# A helical minibinder against an Apea-like HEPN domain

The starting design is a 63-residue minibinder whose second helix lies against a largely helical surface of an Apea-like HEPN domain-containing protein from Hyphomicrobiales. All structures and changes in binding described here are predictions, not measurements.

Target sequence: MSIDLTAANSLPPLSYKLFKIFARFEFALKMAGYAVMSKGKVEVAWDRFANSAPLGRSFFDHVRQLNICPTLLDAPPKADCIDNGQYGFQQHASPPESVQELFGAVRRVRNNLFHGGKYFDTDQRRDRLFVREAIAILLLAAEQHPEVNFFFEGRA

Starting design: MSREERIREIRQAIVRLLKAVEKAVRNRAGGDGDREEAEDQLDEKFLDVLEALIKALRRERRS

Co-folded model of the target and the binder:
């Protein structure tokens, strides 16, 4: 008898690529100084990164003009929650209106995939779009931010 | 044409191409199995266009 991995293997095909990009990206953020101590451990300072001079509002507007992430901008992923003792998802997720909210949506894509929340999503095609768009935003941001780019690509 | 105008035109051309490819791939798909294959093709084309965009932006940044 073999273990049935069908459900475990149901993630969007690009999820593995997103996980690798996220891991390298967070390393680059910490090395570039976007890190804080929180409750005895190092955490990434995402809002400081998002609002950094190379990014900020101009990056948000640039991403909107490219229209490369319409799903995240119009109908971002919902955050998971516990409601009345039951694991589930919030009813609504507001469209991002700032660069920090955009990266919040990107982080929710990773968190929902990695922590199992995507199994409550009834639209598997939308999950593929989330993954594509999250990858695009992270790579565009890494290209635009010189210090993060240096660590993200190494010595490139 | 200025460097900034060239970059803008490259970005716009790549986004238009990606949307045209997405539409063409989805229009060829008929059933659920064909739709899954079309989505896999779209994943691949999306990454190709994104890589091309990033290379173009990098080239303009260095020039």
């Amino acid at each position: 008898m073999s273990i049935d991995l069908t459900a475990a293997n149901s993630l969007p095909p690009l999820s593995y690529k997103l996980f690798k990009i996220f891991a390298r990206f967070e390393f680059a953020l910490k090395m570039a100084g976007y890190a804080v101590m929180s409750k005895g451990k190092v955490e990434v300072a995402w809002d400081r990164f998002a609002n950094s001079a190379p990014l900020g509002r101009s990056f948000f507007d640039h991403v909107r003009q490219l229209n490369i992430c319409p799903t995240l901008l119009d109908a971002p992923p919902k955050a998971d929650c516990i409601d009345n003792g039951q694991y589930g998802f919030q009813q609504h997720a507001s469209p991002p209106e700032s660069v920090q909210e955009l990266f919040g949506a990107v982080r929710r894509v990773r968190n929902n995939l990695f922590h199992g929340g995507k199994y409550f999503d009834t639209d598997q095609r939308r999950d593929r779009l989330f993954v594509r768009e999250a990858i695009a935003i992270l790579l565009l941001a890494a290209e635009q931010h010189p210090e993060v780019n240096f660590f993200f690509e190494g010595r490139a | 044409m200025s460097r900034e105008e060239r970059i803008r035109e490259i970005r716009q051309a790549i986004v238009r191409l990606l949307k045209a490819v997405e539409k063409a791939v989805r229009n060829r798909a008929g059933g659920d199995g064909d739709r899954e294959e079309a989505e896999d093709q779209l994943d691949e084309k999306f990454l190709d266009v994104l890589e091309a965009l990033i290379k173009a932006l990098r080239r303009e940044r260095r020039s």

Early in helix 2, binder Glu36, Glu39, Asp40 and Asp43 face a basic patch formed by target Arg125, Arg128 and Arg132. Binder Phe46, Leu47, Leu50, Leu53 and Ile54 cover a mostly nonpolar stretch, and Arg58 and Arg61 pair with target Glu143. Helix 1 contributes Arg11, which hydrogen-bonds to target His62.

## The binding face of helix 2

The first candidate, V25R+L53I+I54R, leaves predicted affinity about the same. Binder Arg54 keeps the isoleucine's contact with target Leu139 and adds a salt bridge to Glu143, while Ile53 only grazes target Leu140, against which leucine had rested. Position 25 makes no steady contact either way. A gain and a loss may cancel, and the starting design remains the running best.

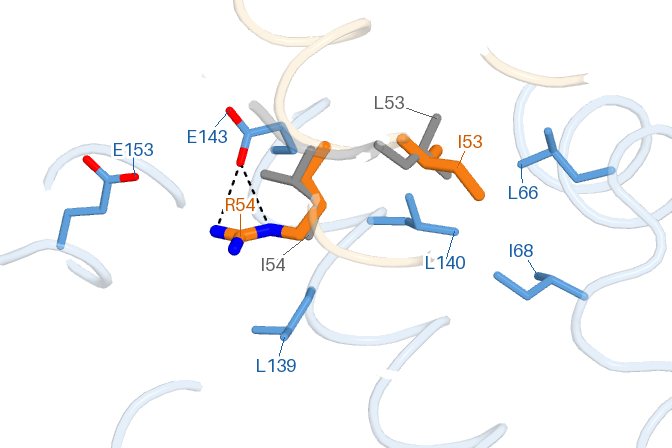
I54R and L53I near target Leu139, Leu140 and Glu143, with old side chains gray, new ones orange and target residues blue. Only one of the repeated predictions is pictured each time, with dashes for its possible hydrogen bonds; the text follows the consensus of the predictions, so the two can differ.

E39Q is strongly disfavored by the calculation. Binder Glu39 forms salt bridges with target Arg125 and Arg132, whereas the glutamine variant cannot be placed reliably. The two side chains are similar in size, which suggests that the lost charge matters.

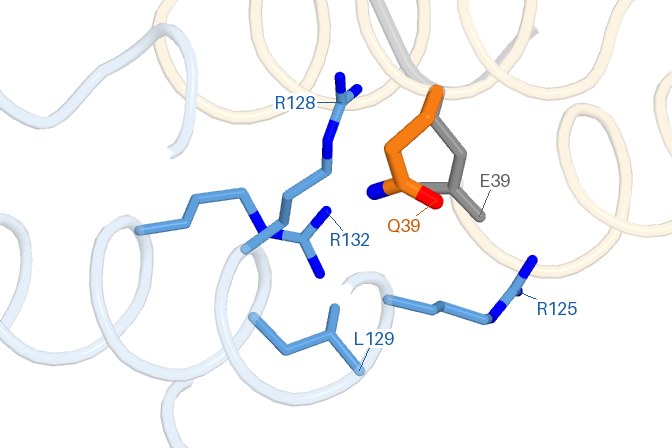
E39Q beside target Arg125, Arg128, Leu129 and Arg132.

With V25R+E39A, predicted affinity is lower. Alanine cannot supply the salt bridges of binder Glu39, but the bound arrangement is uncertain, and the effects of the two substitutions cannot be separated.

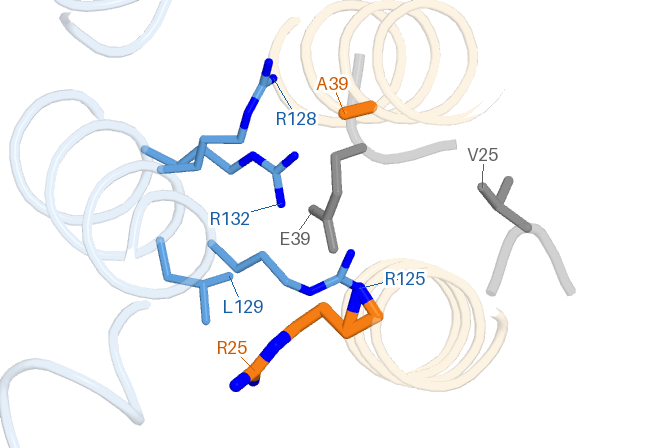
V25R+E39A with target Arg125, Arg128, Leu129 and Arg132.

The modelled interaction gets stronger with L50V+I54R+L57M, which becomes the running best. Binder Val50 keeps target Ala136 as a partner and trades Ile135 for Leu139. Binder Arg54 lays its aliphatic stem on target Leu139 and pairs with both Glu143 and Glu153. Binder Met57 settles against target Glu143 and Gln144, where leucine made only glancing contact. Longer side chains plausibly suit this acidic edge, although no substitution can be credited alone. Meanwhile, binder Glu39 loses its bonds to target Arg132.

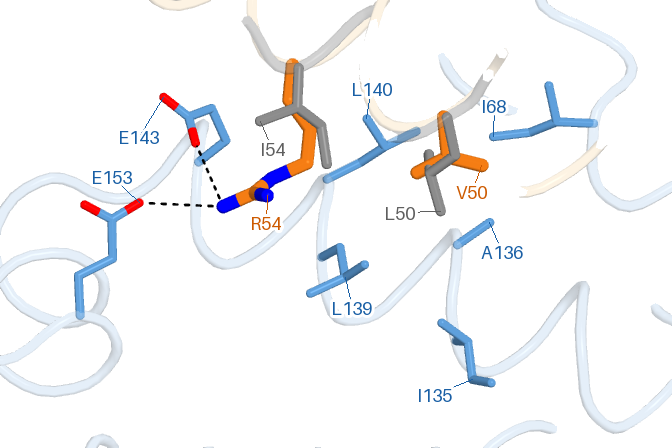
L50V and I54R among target Ile135, Ala136, Leu139, Glu143 and Glu153.

R11K+D43L gives much lower predicted affinity and no dependable model of the complex. In the running best, binder Arg11 rests on target Leu66, and binder Asp43 bridges target Arg128 and Arg132 while touching Leu14. Leucine would leave those arginines without this partner, a likely cost, though Lys11 may contribute.

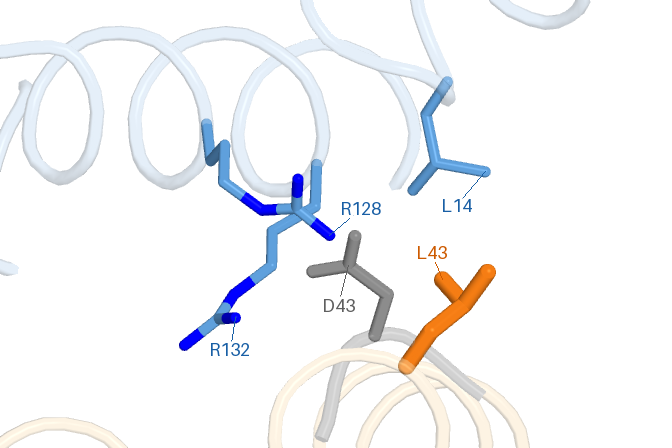
D43L, laid onto the earlier design's pose, with target Leu14, Arg128 and Arg132.

For E36Q+R61K, the modelled interaction is essentially unchanged, and the pair is not kept. Binder position 36 only brushes target Arg128 as either acid or amide. Binder Lys61 retains a hydrogen bond to the backbone of target Glu143 but loses the salt bridge, which appears dispensable.

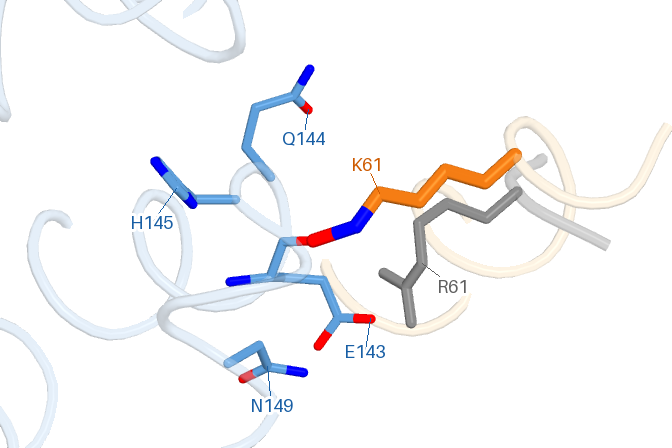
R61K near target Glu143, Gln144, His145 and Asn149.

E39Y+L53D is heavily disfavored by the calculation, and its position on the target is unresolved. Tyrosine replaces binder Glu39, by now paired with target Arg128, and aspartate replaces a leucine lying against target Leu66. Either losing an ion pair or putting a charge on a nonpolar surface could be responsible.

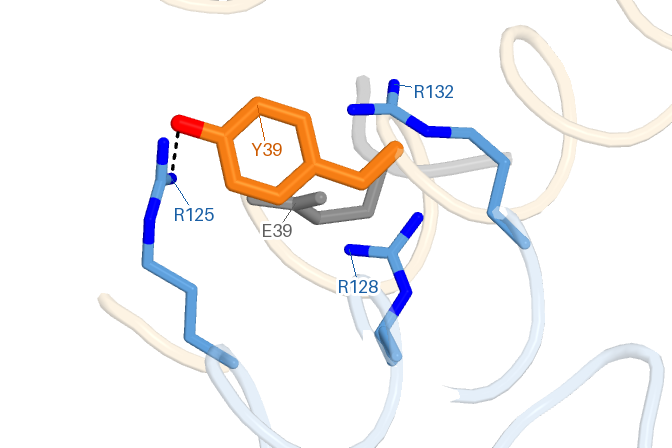
E39Y with target Arg125, Arg128 and Arg132.

## The basic patch and the acidic edge

With D40T, predicted affinity is higher, and the substitution is carried forward. Binder Asp40 forms a salt bridge with target Arg128, which threonine scarcely reaches. On helix 1, however, Gln12 now meets target Gln65, and Val15 meets target Leu66 and Ile68. Thinning a crowded group of acids may let the binder settle differently, but the local contacts do not explain the gain.

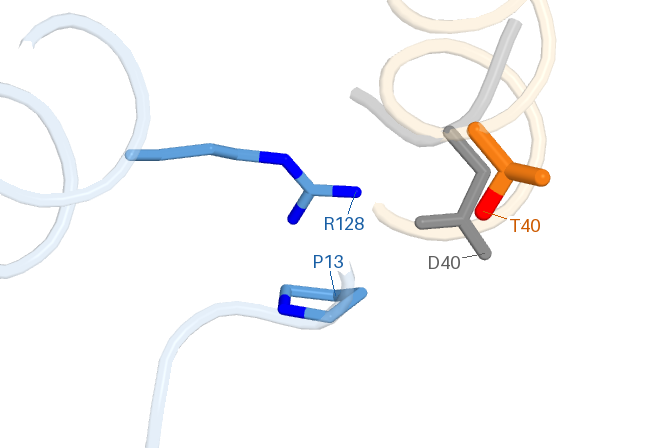
D40T beside target Pro13 and Arg128.

Q12L+L47Y+R54L makes the modelled interaction much weaker, with no trustworthy placement. The substitutions affect binder Gln12 on target Gln65, binder Leu47 on target Leu14 and Lys17, and binder Arg54 at the acidic edge. Leucine cannot reproduce the arginine's salt bridges to target Glu143 and Glu153, although the other changes may matter as much.

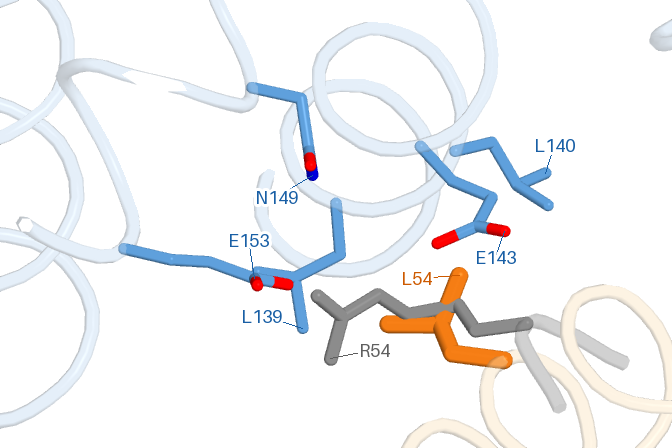
R54L near target Leu139, Glu143 and Glu153.

E39A on its own lowers predicted affinity. In the running best, binder Glu39 lies against target Arg128 without a salt bridge, and alanine preserves that contact. Yet helix 1 loses packing against target Gln65, Ile68 and Pro70. The acid may help orient the whole binder through longer-range attraction to the basic patch.

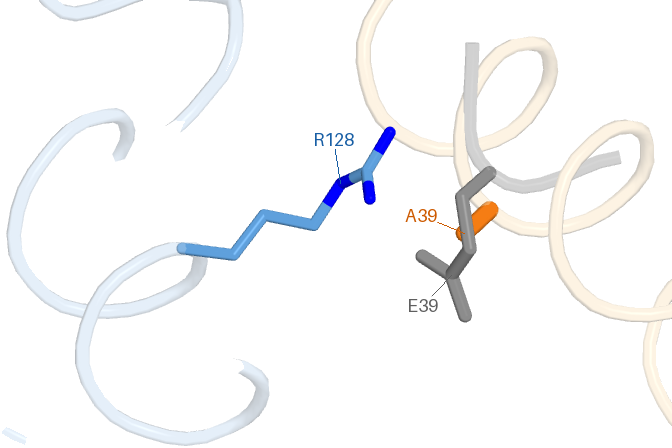
E39A next to target Arg128.

For D43Y, predicted affinity is far lower. Binder Asp43 normally pairs with target Arg128 and Arg132, and the tyrosine variant has no well-defined binding mode. Together with the earlier leucine candidate, this suggests that the site needs a compact acid, despite the neighboring target Leu14.

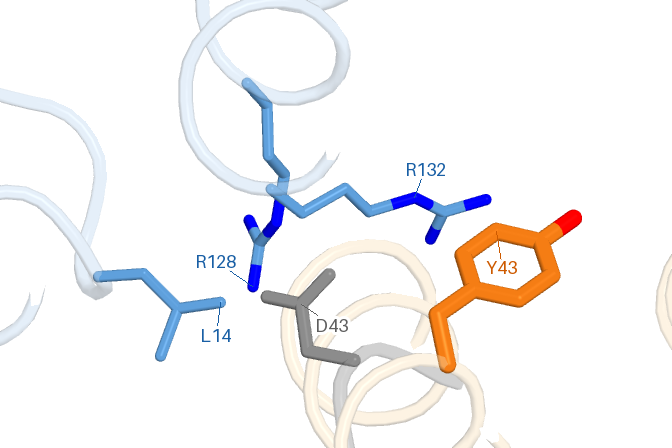
D43Y, superimposed on the earlier design's pose, with target Leu14, Arg128 and Arg132.

R26P+M57R is strongly disfavored by the calculation, and the new contacts cannot be assigned. Replacing binder Arg26 removes a positive charge close to target Arg132, but proline is likely to disrupt helix 1. Binder Arg57 also replaces a methionine fitted against target Glu143 and Gln144, so the cause remains open.

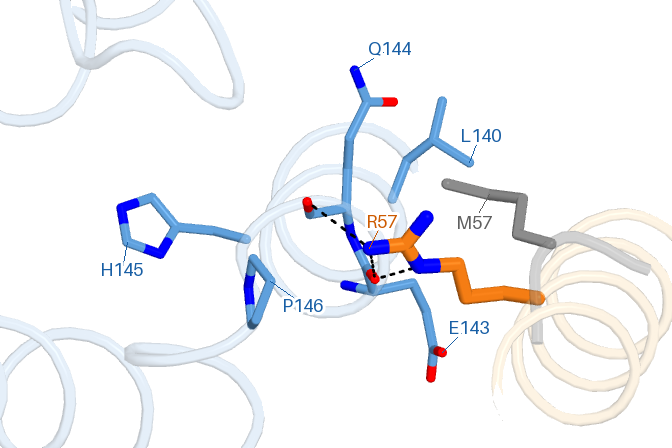
M57R near target Leu140, Glu143 and Gln144.

## Helix 1 and its neighbors

With R11H+E39M, the modelled interaction gets weaker. Binder position 11 makes only marginal contact before and after. Met39 gives up the glutamate's contact with target Arg128, and binder Val15 loses its packing on target Leu66. The result fits a preference for glutamate at position 39 without excluding an effect of the histidine.

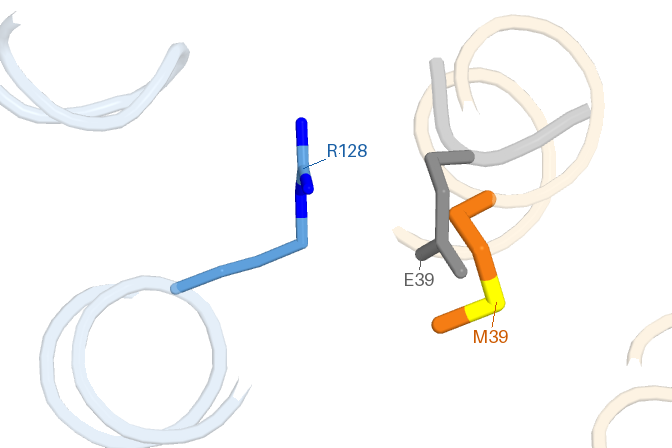
E39M with target Arg128.

R8M+R61L is favored by the calculation and becomes the running best. Binder Arg8 hardly reaches target Gln65, whereas Met8 nestles against His62, Gln65 and Leu66. Binder Leu61 surrenders the arginine's hydrogen bond and salt bridge to target Glu143. Elsewhere, Arg11 gains packing on target Leu66 as Val15 loses it, and Met57 adds target Leu140. A flexible nonpolar side chain at position 8 is the likelier source of the gain, though it is not tested alone.

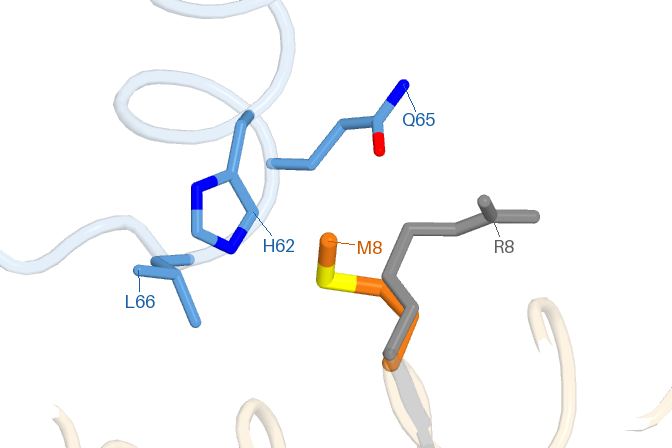
R8M beside target His62, Gln65 and Leu66.

K19F sharply lowers predicted affinity. Binder Lys19 lies along target Asn67, a loop residue, and hydrogen-bonds to its backbone. The phenylalanine variant finds no convincing fit, perhaps because a rigid ring can neither donate that bond nor follow the loop as lysine does.

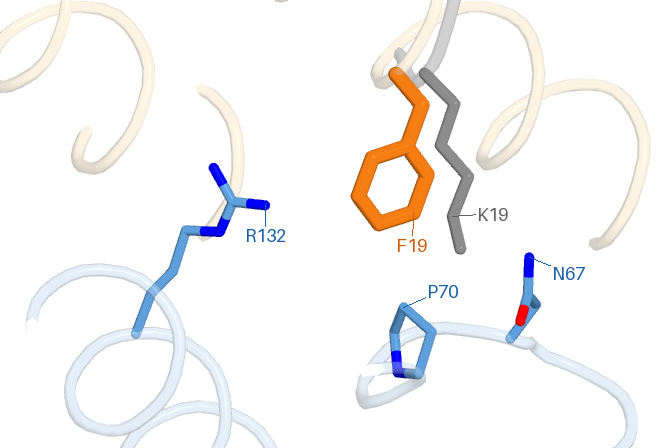
K19F with target Asn67, Pro70 and Arg132.

With V25R alone, the modelled interaction gets much weaker. Neither side chain contacts the target steadily, so direct contacts do not explain the result. Binder Lys19 loses its hydrogen bond to target Asn67, and binder Arg35 approaches the like-charged target Arg125, hinting at an indirect shift. Since the first candidate carries V25R with no net penalty, the effect seems to depend on context.

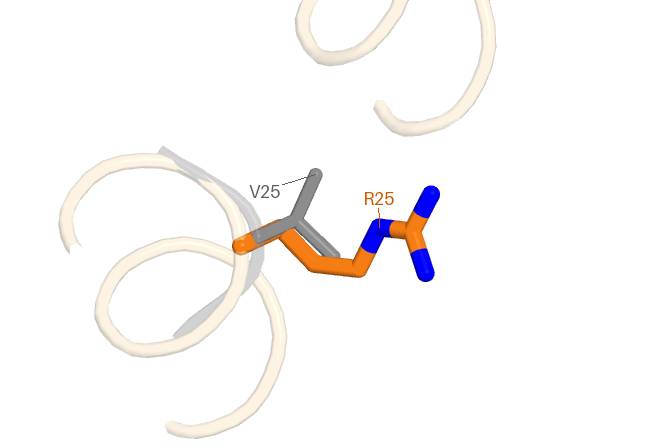
V25R, with no target residue near enough to be drawn.

R11Y+E39A+T40A has far lower predicted affinity, and its bound geometry is uncertain. In the running best, binder Arg11 rests on target Leu66, while Glu39 and Thr40 only skim the basic patch. E39A is already disfavored in an earlier background, and the other two substitutions may add to the loss.

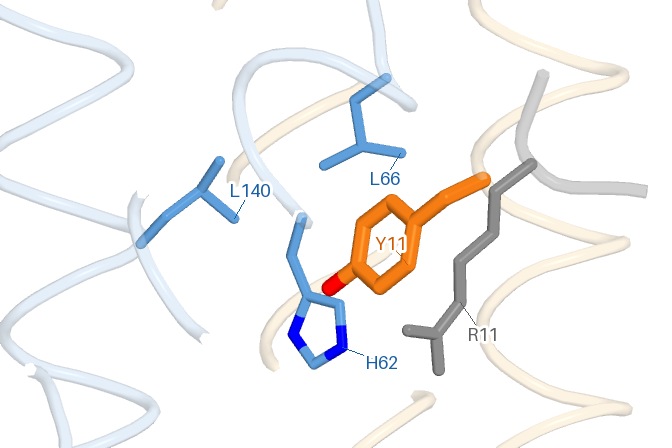
R11Y near target His62, Leu66 and Leu140.

## The interface as a whole

The overall best design is R8M+D40T+L50V+I54R+L57M+R61L. Its predicted affinity is much higher than that of the starting design, and its interface, involving both helices, is modelled with confidence.

Final design: MSREERIMEIRQAIVRLLKAVEKAVRNRAGGDGDREEAETQLDEKFLDVVEALRKAMRRELRS

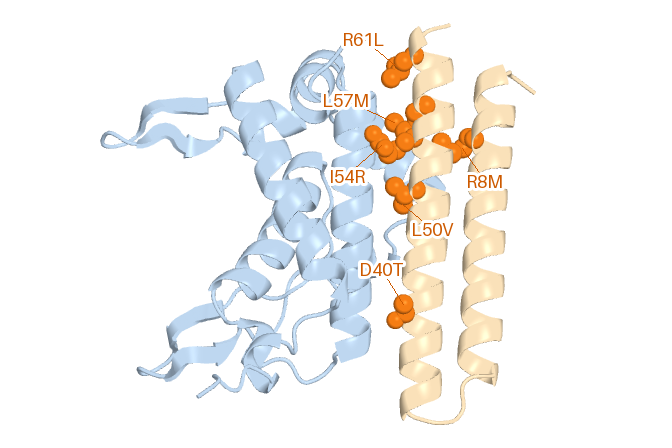
The whole final complex, with the target pale blue, the binder pale orange and side chains that differ from the start as orange spheres.

The predictions favor a helix 2 that runs from acidic through nonpolar to basic. Binder Asp43 and Glu39 should face the target's arginines, while position 40 does better as threonine. Binder Phe46, Leu47, Val50 and Leu53 supply the nonpolar center. Beyond them, Arg54 and Arg58 pair with target Glu143 and Glu153, with Met57 packed alongside. On helix 1, the favored design offers a flexible nonpolar Met8 to target His62 and Leu66, and a hydrogen-bond donor, Lys19, to the backbone of target Asn67.

The calculations argue against removing the acids at binder positions 39 and 43, placing an aromatic ring at 19 or 43, or adding Arg25 to this design. Less directly, since these occur only in combinations, they also discourage Pro26, Asp53 and Leu54 in the binder.